Substitutions in an antibody Fv against a clostridial winged helix-turn-helix protein

Target, a winged helix-turn-helix domain-containing protein from Clostridia: MAEIEERTLPLEKIECADLKILLPEKMIYRNGQEIPLNRHEFDTLVYLARHPGWVQSKEQIYEAVWTEEVADYENAVMWCISQLRKKLEPDPDRLQYIHTVKGVGYKFENRSEE

Starting Fv: VH: DVQLQESGPSLVKPSQTLSLTCSVTGDSITSSAWSWIRKFPGNRLEYMGYVYNSRIIFYNPSLKSRISITRDTSKNQYYLDLNSVTTEDTATYYCANYPLDYWGQGTLVTVSA VL: DIVLTQSPATLSVTPGNSVSLSCRASQSVRINLHWYQQKSHESPRLLIKYASKRASGIPSRFRGRGRGTRFRLSINSVETEDFGMYFCQQSDESYFTFGGGTKLEIK

Backbone model:
């Protein structure tokens, strides 16, 4: 009875194609292999993936993910996205999950077709 | 194939600026971010910061008022400037890639009158 | 700051025996914990990345384990070349921090 709330699975994970995000554990797997994301990268991925298809601006990502002030938040977000893509995307020339919408921001959208 | 080599003075006087160069061979410095780390007497390691480009730079908060990390892509080099040094800045200084897979050989810098 | 506490500070061992080194983080670093070896007059050498993955060229006698706040580096059948300093380092925050080190020395 008391242990049930620690192990309840509804709303505790996000699965999309070969990605599995375990929200309470703050872990992510691709094809069963754990992907080591740091705090900003993990929180950015979760923020985008909770709103699939929605475009989030650099400012929106910064406000949702950074708890500290930075001198240049736009570049901090760009660097974070770059590192997230490097770790997450199977093909850097054909992004599957994290997409740029020029002049607007970023979104999470599964594009498994080539 | 990536190699890093620190260069600069081995002796600096208190209150001066410590300036070091890291020369990178085997890859372009534009392909990665690049770090400075120092090791004090007594085996304490301190991460000093990294540079990716002129706009994406991270400094250790404890050094933020004194440190500058820059790069010159035409020379394939990046640099450390540490202002207003004291004897407490005596350490072996290393350059390394981010996230610290490859390290230079290190250079001992002594701050002494 | 994420503080990494290594123990013991010094570990004396006879070659051929096995040892385990500890690194404890002040807050969870997930698996973003790495181990380095540093011998006298050398630069640090990456041994284990992301808690448990051996870096290229590292012998299988080195094994890492852990997650969250508690990590261990095991060395089975210590060889004479293994003596030196061992450091843990976290990359969960952009401000990387290192443990204070464990000196592995001959008994």
């Amino acid at each position: 009875m008391a242990e049930i709330e620690e192990r309840t699975l509804p709303l505790e994970k996000i699965e999309c194609a070969d990605l599995k995000i375990l929200l309470p554990e703050k872990m992510i797997y691709r094809n069963g292999q754990e992907i080591p994301l740091n705090r900003h990268e993990f929180d950015t991925l979760v923020y985008l993936a909770r709103h699939p298809g929605w475009v989030q601006s650099k400012e929106q990502i910064y406000e949702a993910v950074w708890t500290e002030e930075v001198a240049d938040y736009e570049n901090a977000v760009m660097w974070c996205i770059s590192q997230l893509r490097k770790k997450l995307e199977p093909d850097p020339d054909r992004l599957q999950y994290i997409h740029t919408v020029k002049g607007v921001g970023y979104k999470f959208e599964n594009r498994s077709e080539e | 194939d990536v190699q890093l080599q620190e260069s600069g003075p081995s002796l600096v006087k208190p209150s001066q600026t410590l300036s070091l160069t890291c020369s990178v061979t085997g890859d372009s410095i534009t392909s990665s971010a690049w770090s400075w780390i120092r090791k004090f007497p007594g085996n304490r390691l301190e991460y000093m910061g990294y540079v990716y480009n002129s706009r994406i730079i991270f400094y250790n908060p404890s050094l933020k008022s004194r440190i500058s990390i820059t790069r010159d892509t035409s020379k394939n080099q990046y640099y450390l400037d540490l202002n207003s040094v004291t004897t407490e800045d005596t350490a072996t200084y290393y350059c390394a890639n981010y996230p610290l897979d490859y390290w230079g050989q290190g250079t001992l810098v002594t701050v002494s009158a | 700051d994420i503080v990494l506490t290594q123990s013991p500070a010094t570990l004396s061992v006879t070659p051929g025996n096995s040892v385990s080194l500890s690194c404890r983080a002040s807050q969870s670093v997930r698996i973003n914990l790495h181990w380095y070896q540093q011998k006298s007059h050398e630069s640090p050498r990456l041994l284990i990345k992301y808690a448990s993955k051996r870096a290229s060229g590292i012998p299988s006698r080195f094994r890492g384990r852990g997650r969250g706040t508690r990590f261990r580096l095991s060395i089975n059948s210590v060889e004479t070349e293994d003596f030196g300093m061992y450091f843990c380092q976290q990359s969960d925050e952009s401000y990387f921090t290192f443990g204070g080190g464990t000196k592995l020395e001959i008994k």

Binder residues carry H: or L: for the heavy or light chain, and target residues have no prefix. Numbering is sequential along each chain. All structures and binding changes were computed predictions, with nothing measured at the bench.

The starting site had two parts. H:A33, H:Y50, H:Y52, H:I56 and H:Y98 gathered around W79, on a target helix. The light chain lay along the stretch from E34 to R39, where L:I31 and L:Y50 covered P36, and L:N32 and L:D92 hydrogen-bonded to the target's backbone. Salt bridges joined L:R67 to E34 and L:E93 to R39. Each candidate was built on and compared with the baseline, the best design up to that point.

Candidate 1 was H:Y50R, in CDR-H2, where the tyrosine had rested against W79 and hydrogen-bonded to it. It scored above the starting design and became the baseline. The arginine found no lasting partner, but hydrogen bonds appeared from L:R30 to the K26 backbone and from L:S94 to H40. The benefit may have been indirect, through the seating of the light chain.

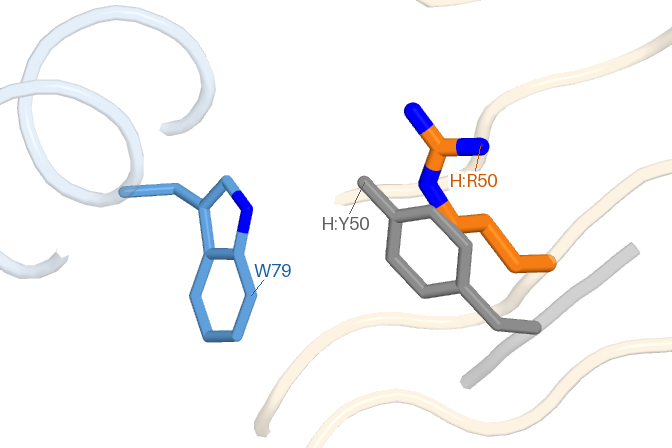
H:Y50R beside W79, with the old side chain in gray, the new one in orange and the target in blue. The close-ups each come from a single predicted structure, whose polar contacts are dashed; the discussion ignores those that don't recur across predictions.

Candidate 2 combined H:F58L, L:S52K and L:D92L. Of the old residues, only L:D92 in CDR-L3 had a steady contact, a hydrogen bond between its backbone and that of R39. The candidate scored far below the baseline. No reliable pose emerged, so there were no contacts to show which substitution was responsible.

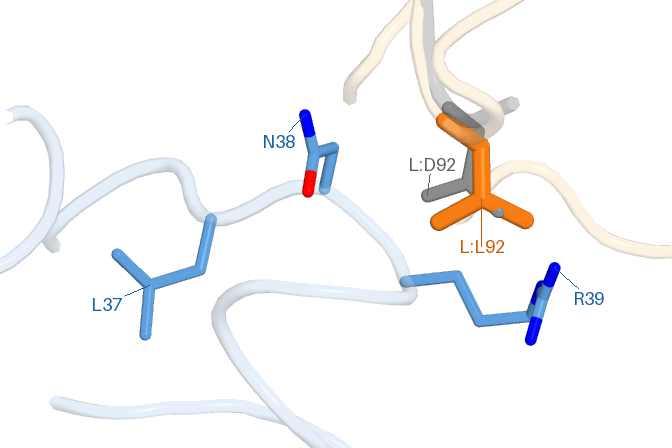
L:D92L near L37, N38 and R39, with the candidate laid onto the earlier pose.

Candidate 3 paired H:I56T with L:N32F. The CDR-H2 isoleucine had lain against N75 and A76, and the CDR-L1 asparagine had hydrogen-bonded to the L37 backbone. The modelled interaction got much weaker, and the Fv could not be placed with confidence. Both parts of the site had been altered, and either could have accounted for the loss.

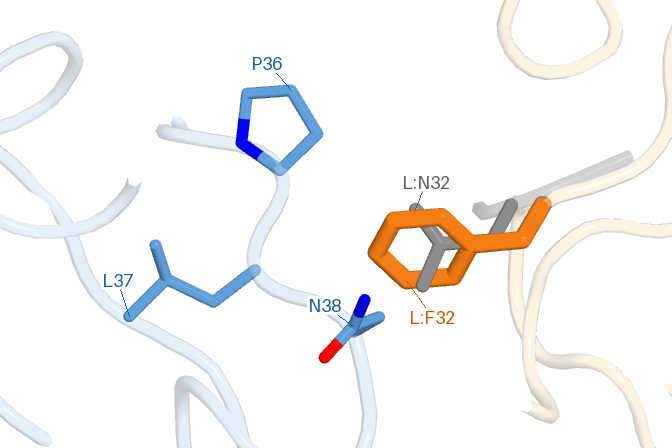
L:N32F in candidate 3, with P36, L37 and N38.

Candidate 4 carried L:N32F alone, replacing the same partner of L37. It too scored far below the baseline, without a dependable pose. This substitution was therefore enough for a large loss, while the effect of H:I56T remained unknown. Phenylalanine lacks the amide's hydrogen-bonding groups, and its ring may also have crowded the target loop.

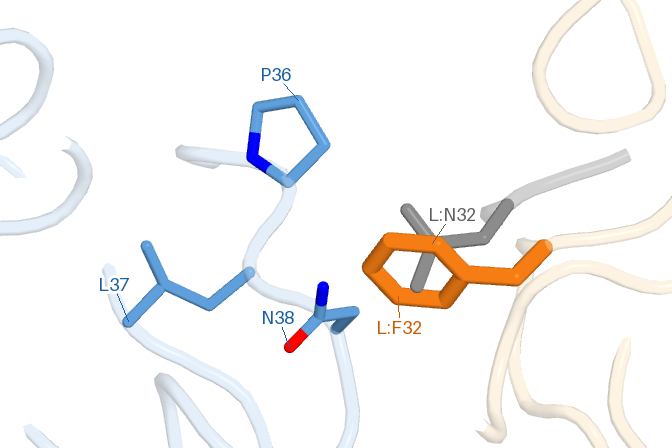
L:N32F as a single substitution, beside P36, L37 and N38.

Candidate 5 made H:I56V, at the contact with N75 and A76, and L:I31Y, at a CDR-L1 position that had touched E34 and P36. The modelled interaction weakened sharply. The valine held no steady contact, the tyrosine kept E34 but lost P36, and the L:R67 salt bridge to E34 disappeared. The larger ring plausibly disturbed the fit around E34, though the valine could have contributed.

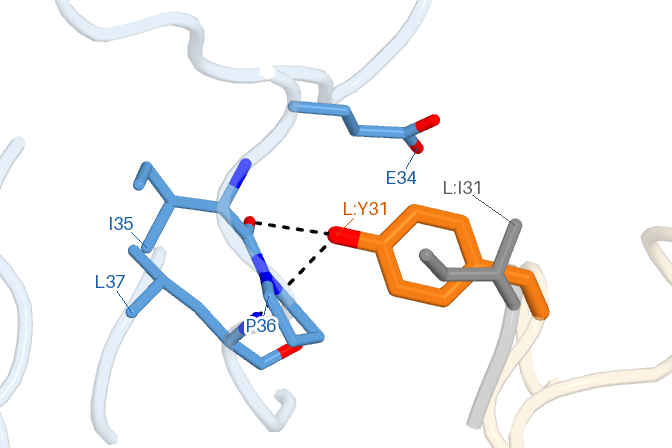
L:I31Y against the target stretch from E34 to L37.

Candidate 6 was L:D92T, at the residue whose backbone paired with that of R39. It scored far below the baseline and gave no trustworthy pose. A backbone bond does not in itself require aspartate, so that contact did not explain the loss. The side chain may have supported the shape of CDR-L3, or its charge may have suited the nearby R39.

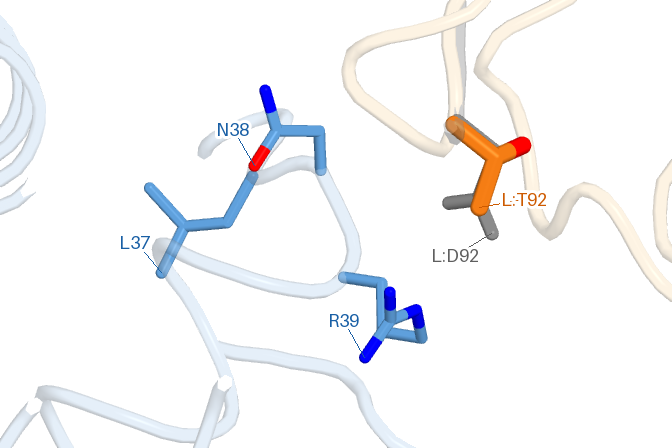
L:D92T overlaid on the earlier pose, with L37, N38 and R39.

Candidate 7 introduced L:Y50R in CDR-L2, where the tyrosine had covered P36. The modelled interaction became far weaker, and the placement of the Fv was uncertain. Aromatic rings stack well on proline, and a flexible, charged arginine was probably a poor replacement for that flat surface.

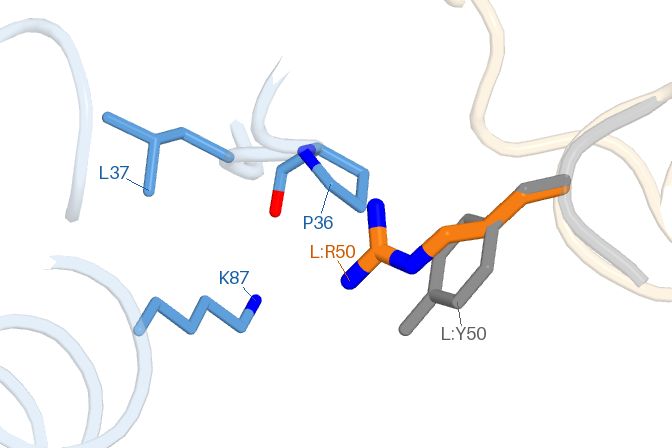
L:Y50R laid onto the earlier pose, near P36, L37 and K87.

Candidate 8 was H:Y52E, replacing a CDR-H2 ring that had leaned on W79. It scored below the baseline. The glutamate hydrogen-bonded to W79 and L:S94 gained a bond to E68, but H:Y98 came away from W79. The new polar contacts apparently did not make up for the lost aromatic packing around the tryptophan.

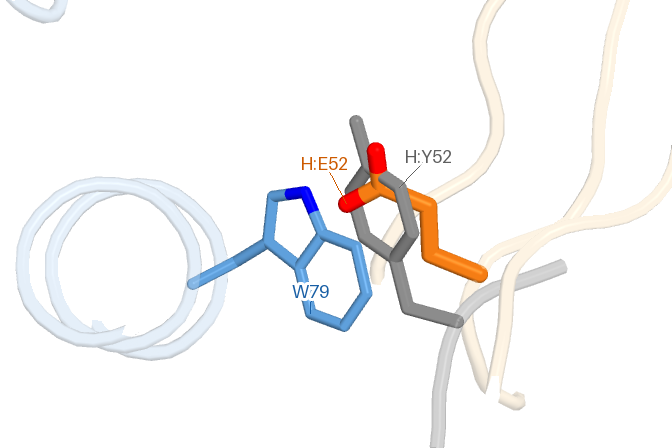
H:Y52E next to W79.

Candidate 9 combined the reversion H:R50Y with H:P99D in CDR-H3 and L:R30S in CDR-L1. Neither heavy-chain residue had a steady contact. L:R30 had touched K26 and bonded to its backbone, bringing two positive charges close together. The modelled interaction got stronger, and all three substitutions entered the baseline. The pose shifted, with H:Y50 only grazing W79, L:S30 only grazing K26, and H:D99 lacking a stable partner. L:D92 gained a further bond to the R39 backbone, while L:S94 lost its bond to H40. Relief of charge repulsion was a plausible reason for the gain, but no substitution was isolated.

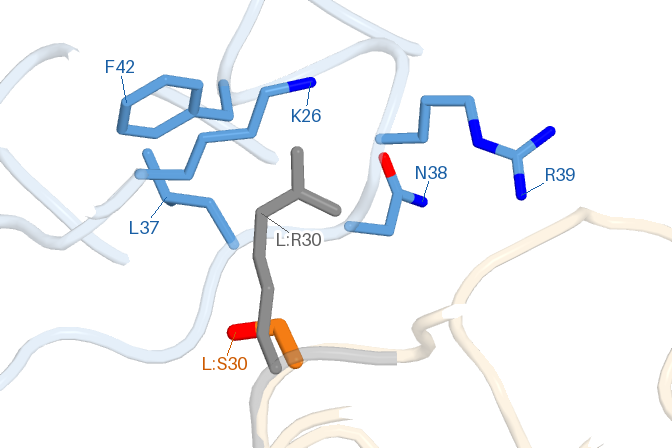
L:R30S with K26, L37, N38, R39 and F42.

Candidate 10 was H:R55H, in CDR-H2, where the arginine had rested on N75. It scored about level with the baseline and was not kept. The histidine hydrogen-bonded to N75 through its backbone, which suggested that the side chain mattered little in this pose.

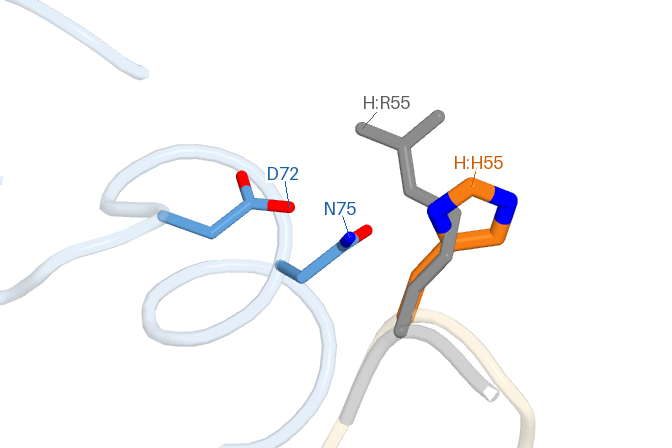
H:R55H near D72 and N75.

Candidate 11 joined H:Y50I, at the slight contact with W79, to L:N32H, at the bond to the L37 backbone. The modelled interaction got weaker. The isoleucine had no steady contact, whereas the histidine kept the bond and packed against P36, L37 and N38. H:Y52 and H:N53 gained bonds to N75, and H:Y52 reached M78, but H:I56 left N75 and W79, and L:I31 left E34. The lost packing may have outweighed the gains, with either substitution a possible cause.

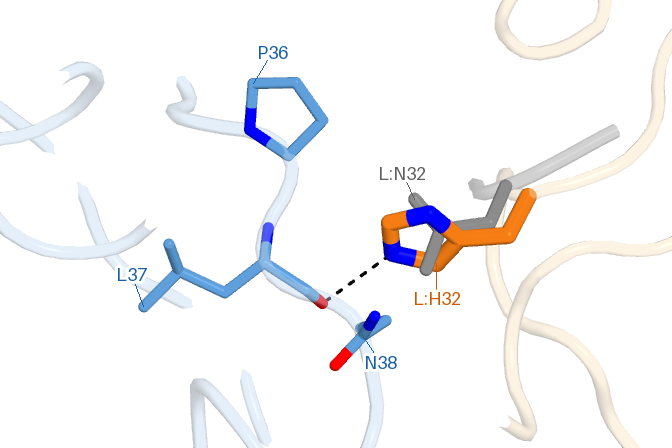
L:N32H alongside P36, L37 and N38.

Candidate 12 made H:I56A and L:Y95L. The isoleucine had packed against N75 and W79, and the CDR-L3 tyrosine had no regular target contact. The pair scored above the baseline and was carried forward. The alanine only brushed A71 and D72, and the leucine made no steady contact. H:Y52 gained packing on M78 and a backbone bond to N75, and H:N53 also bonded to N75, while L:D92 lost its additional bond to R39. A smaller residue at H:56 may have let CDR-H2 settle against the helix, although the share due to L:Y95L was unknown.

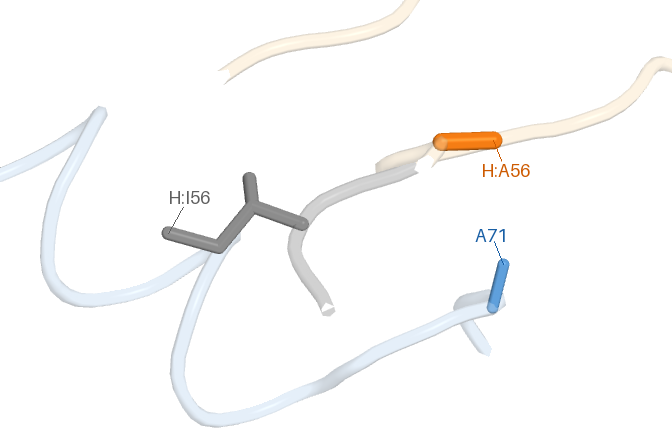
H:I56A near A71, with the old binder laid onto the new pose.

Candidate 13 carried H:A56R, H:D99V and L:D92V. In the new baseline, H:A56 lay at the edge of A71 and D72, H:D99 formed a salt bridge with K86, and L:D92 kept its backbone pairing with R39. The candidate scored far below that baseline, with no credible pose. Added bulk at H:56, removal of the K86 partner and replacement of L:D92 were all possible causes that could not be separated.

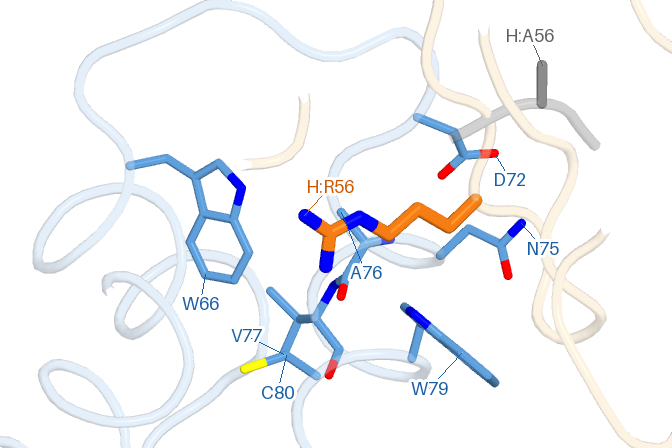
H:A56R laid onto the earlier pose, among target residues including W66, D72, N75, A76 and W79.

Candidate 14 combined H:A56I, beside A71 and D72, with L:D92L, at the backbone pairing with R39. The modelled interaction was much weaker. The isoleucine returned to N75 and W79, and H:Y50 hydrogen-bonded to W79, but H:Y52 and H:N53 lost their bonds to N75, and H:Y52 left M78. The leucine kept the backbone bond and touched N38 and R39. The loss probably reflected the undoing of the CDR-H2 arrangement, the missing aspartate, or both.

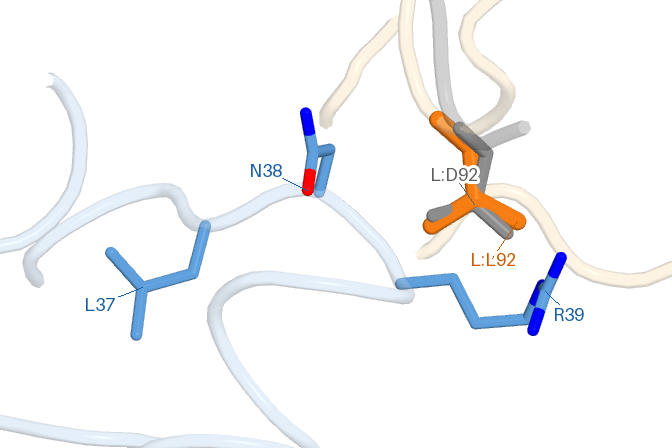
L:D92L with L37, N38 and R39.

Candidate 15 was H:I57T. This CDR-H2 isoleucine had packed against N75, A76 and W79 and made a backbone-to-backbone bond with A71. The modelled interaction was essentially unchanged, and the baseline stayed. The threonine lost W79 but kept the other contacts and added a backbone bond with D72, while L:D92 regained its additional bond to R39. These changes appeared to cancel out.

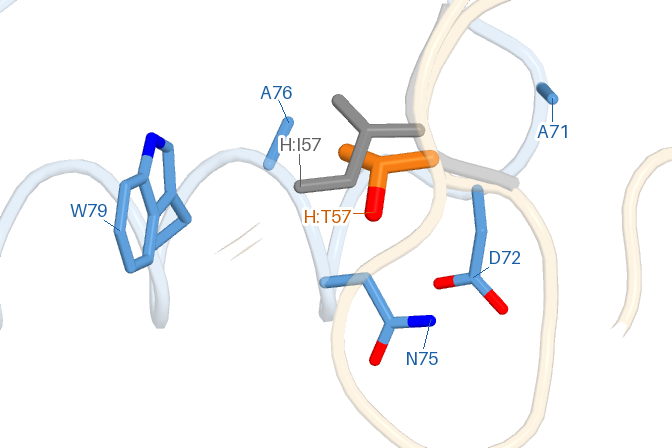
H:I57T among A71, D72, N75, A76 and W79.

Candidate 16 altered CDR-H2 with H:Y50W, H:R55Y and H:I57V. H:Y50 had touched W79, H:R55 had made a salt bridge with D72 and a backbone bond to N75, and H:I57 had engaged A71, N75, A76 and W79. It scored below the baseline. The new tryptophan still met W79, and the tyrosine kept the N75 bond without the salt bridge. The valine had no steady contact. H:Y52 and H:N53 lost their N75 bonds and H:Y52 left M78, although L:D92 gained a bond to R39. The loop seemed to have loosened, but no single substitution could be blamed.

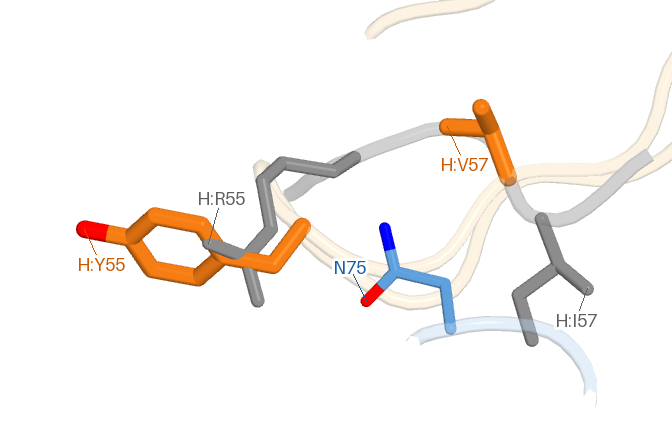
H:I57V and H:R55Y near N75, with the old binder laid onto the new pose.

Candidate 17 made L:E93D and L:S94N in CDR-L3, where the glutamate had formed a salt bridge with R39 and the serine a hydrogen bond to E68. It scored about the same as the baseline and was not adopted. Both interactions survived, as might be expected from such similar side chains. L:N94 also touched H40, a gain perhaps offset by L:D93 lying close to the like-charged E68.

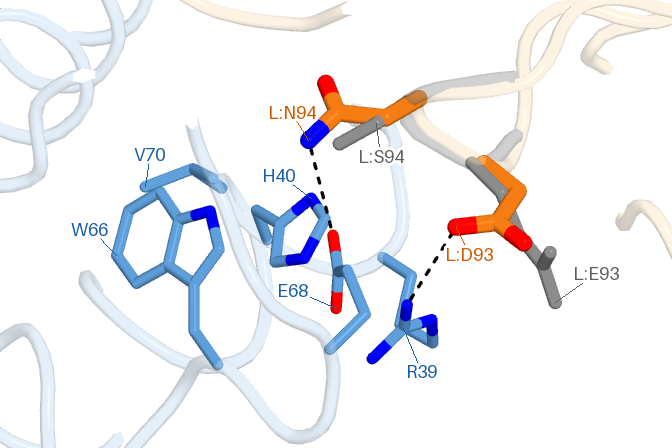
L:S94N and L:E93D with R39, H40, W66, E68 and V70.

The best design overall was candidate 12: VH: DVQLQESGPSLVKPSQTLSLTCSVTGDSITSSAWSWIRKFPGNRLEYMGYVYNSRAIFYNPSLKSRISITRDTSKNQYYLDLNSVTTEDTATYYCANYDLDYWGQGTLVTVSA VL: DIVLTQSPATLSVTPGNSVSLSCRASQSVSINLHWYQQKSHESPRLLIKYASKRASGIPSRFRGRGRGTRFRLSINSVETEDFGMYFCQQSDESLFTFGGGTKLEIK

It differed from the start by H:I56A, H:P99D, L:R30S and L:Y95L, since H:50 had returned to tyrosine. It scored far above the starting Fv, and its interface was predicted with confidence.

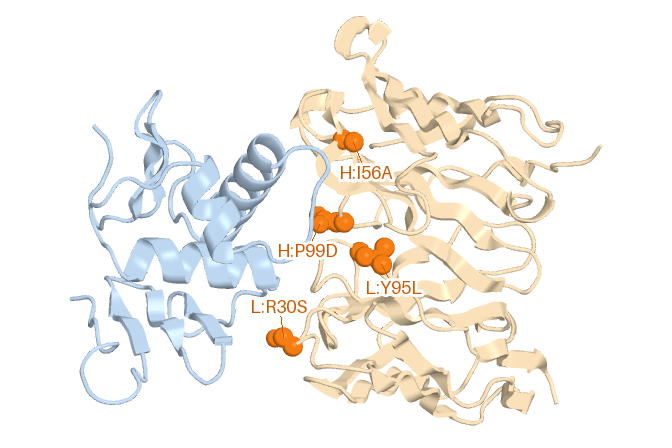
The whole final complex, with the target in pale blue, the binder in pale orange and the side chains that differ from the start as orange spheres.

On the heavy chain, the predictions favored a largely aromatic, nonpolar surround for W79, built from H:A33, H:Y50, H:Y52, H:I57 and H:Y98, although H:50 also accepted arginine and H:57 threonine. Alanine at H:56, introduced together with L:Y95L, accompanied hydrogen bonds from H:Y52 and H:N53 to N75. Opposite charges lay around this core, with H:R55 at D72, H:K64 at E69 and H:D99 at K86.

On the light chain, the predictions favored L:I31 and an aromatic L:Y50 over P36, a small hydrogen-bonding L:N32 at the L37 backbone, and aspartate at L:92. The best design also kept L:R67 against E34, an acid at L:93 for R39 and a polar residue at L:94 for E68, with a neutral L:30 near K26. The clearest changes to avoid, each tested alone, were L:N32F, L:D92T, L:Y50R and H:Y52E, and every candidate that replaced L:D92 scored far below its baseline.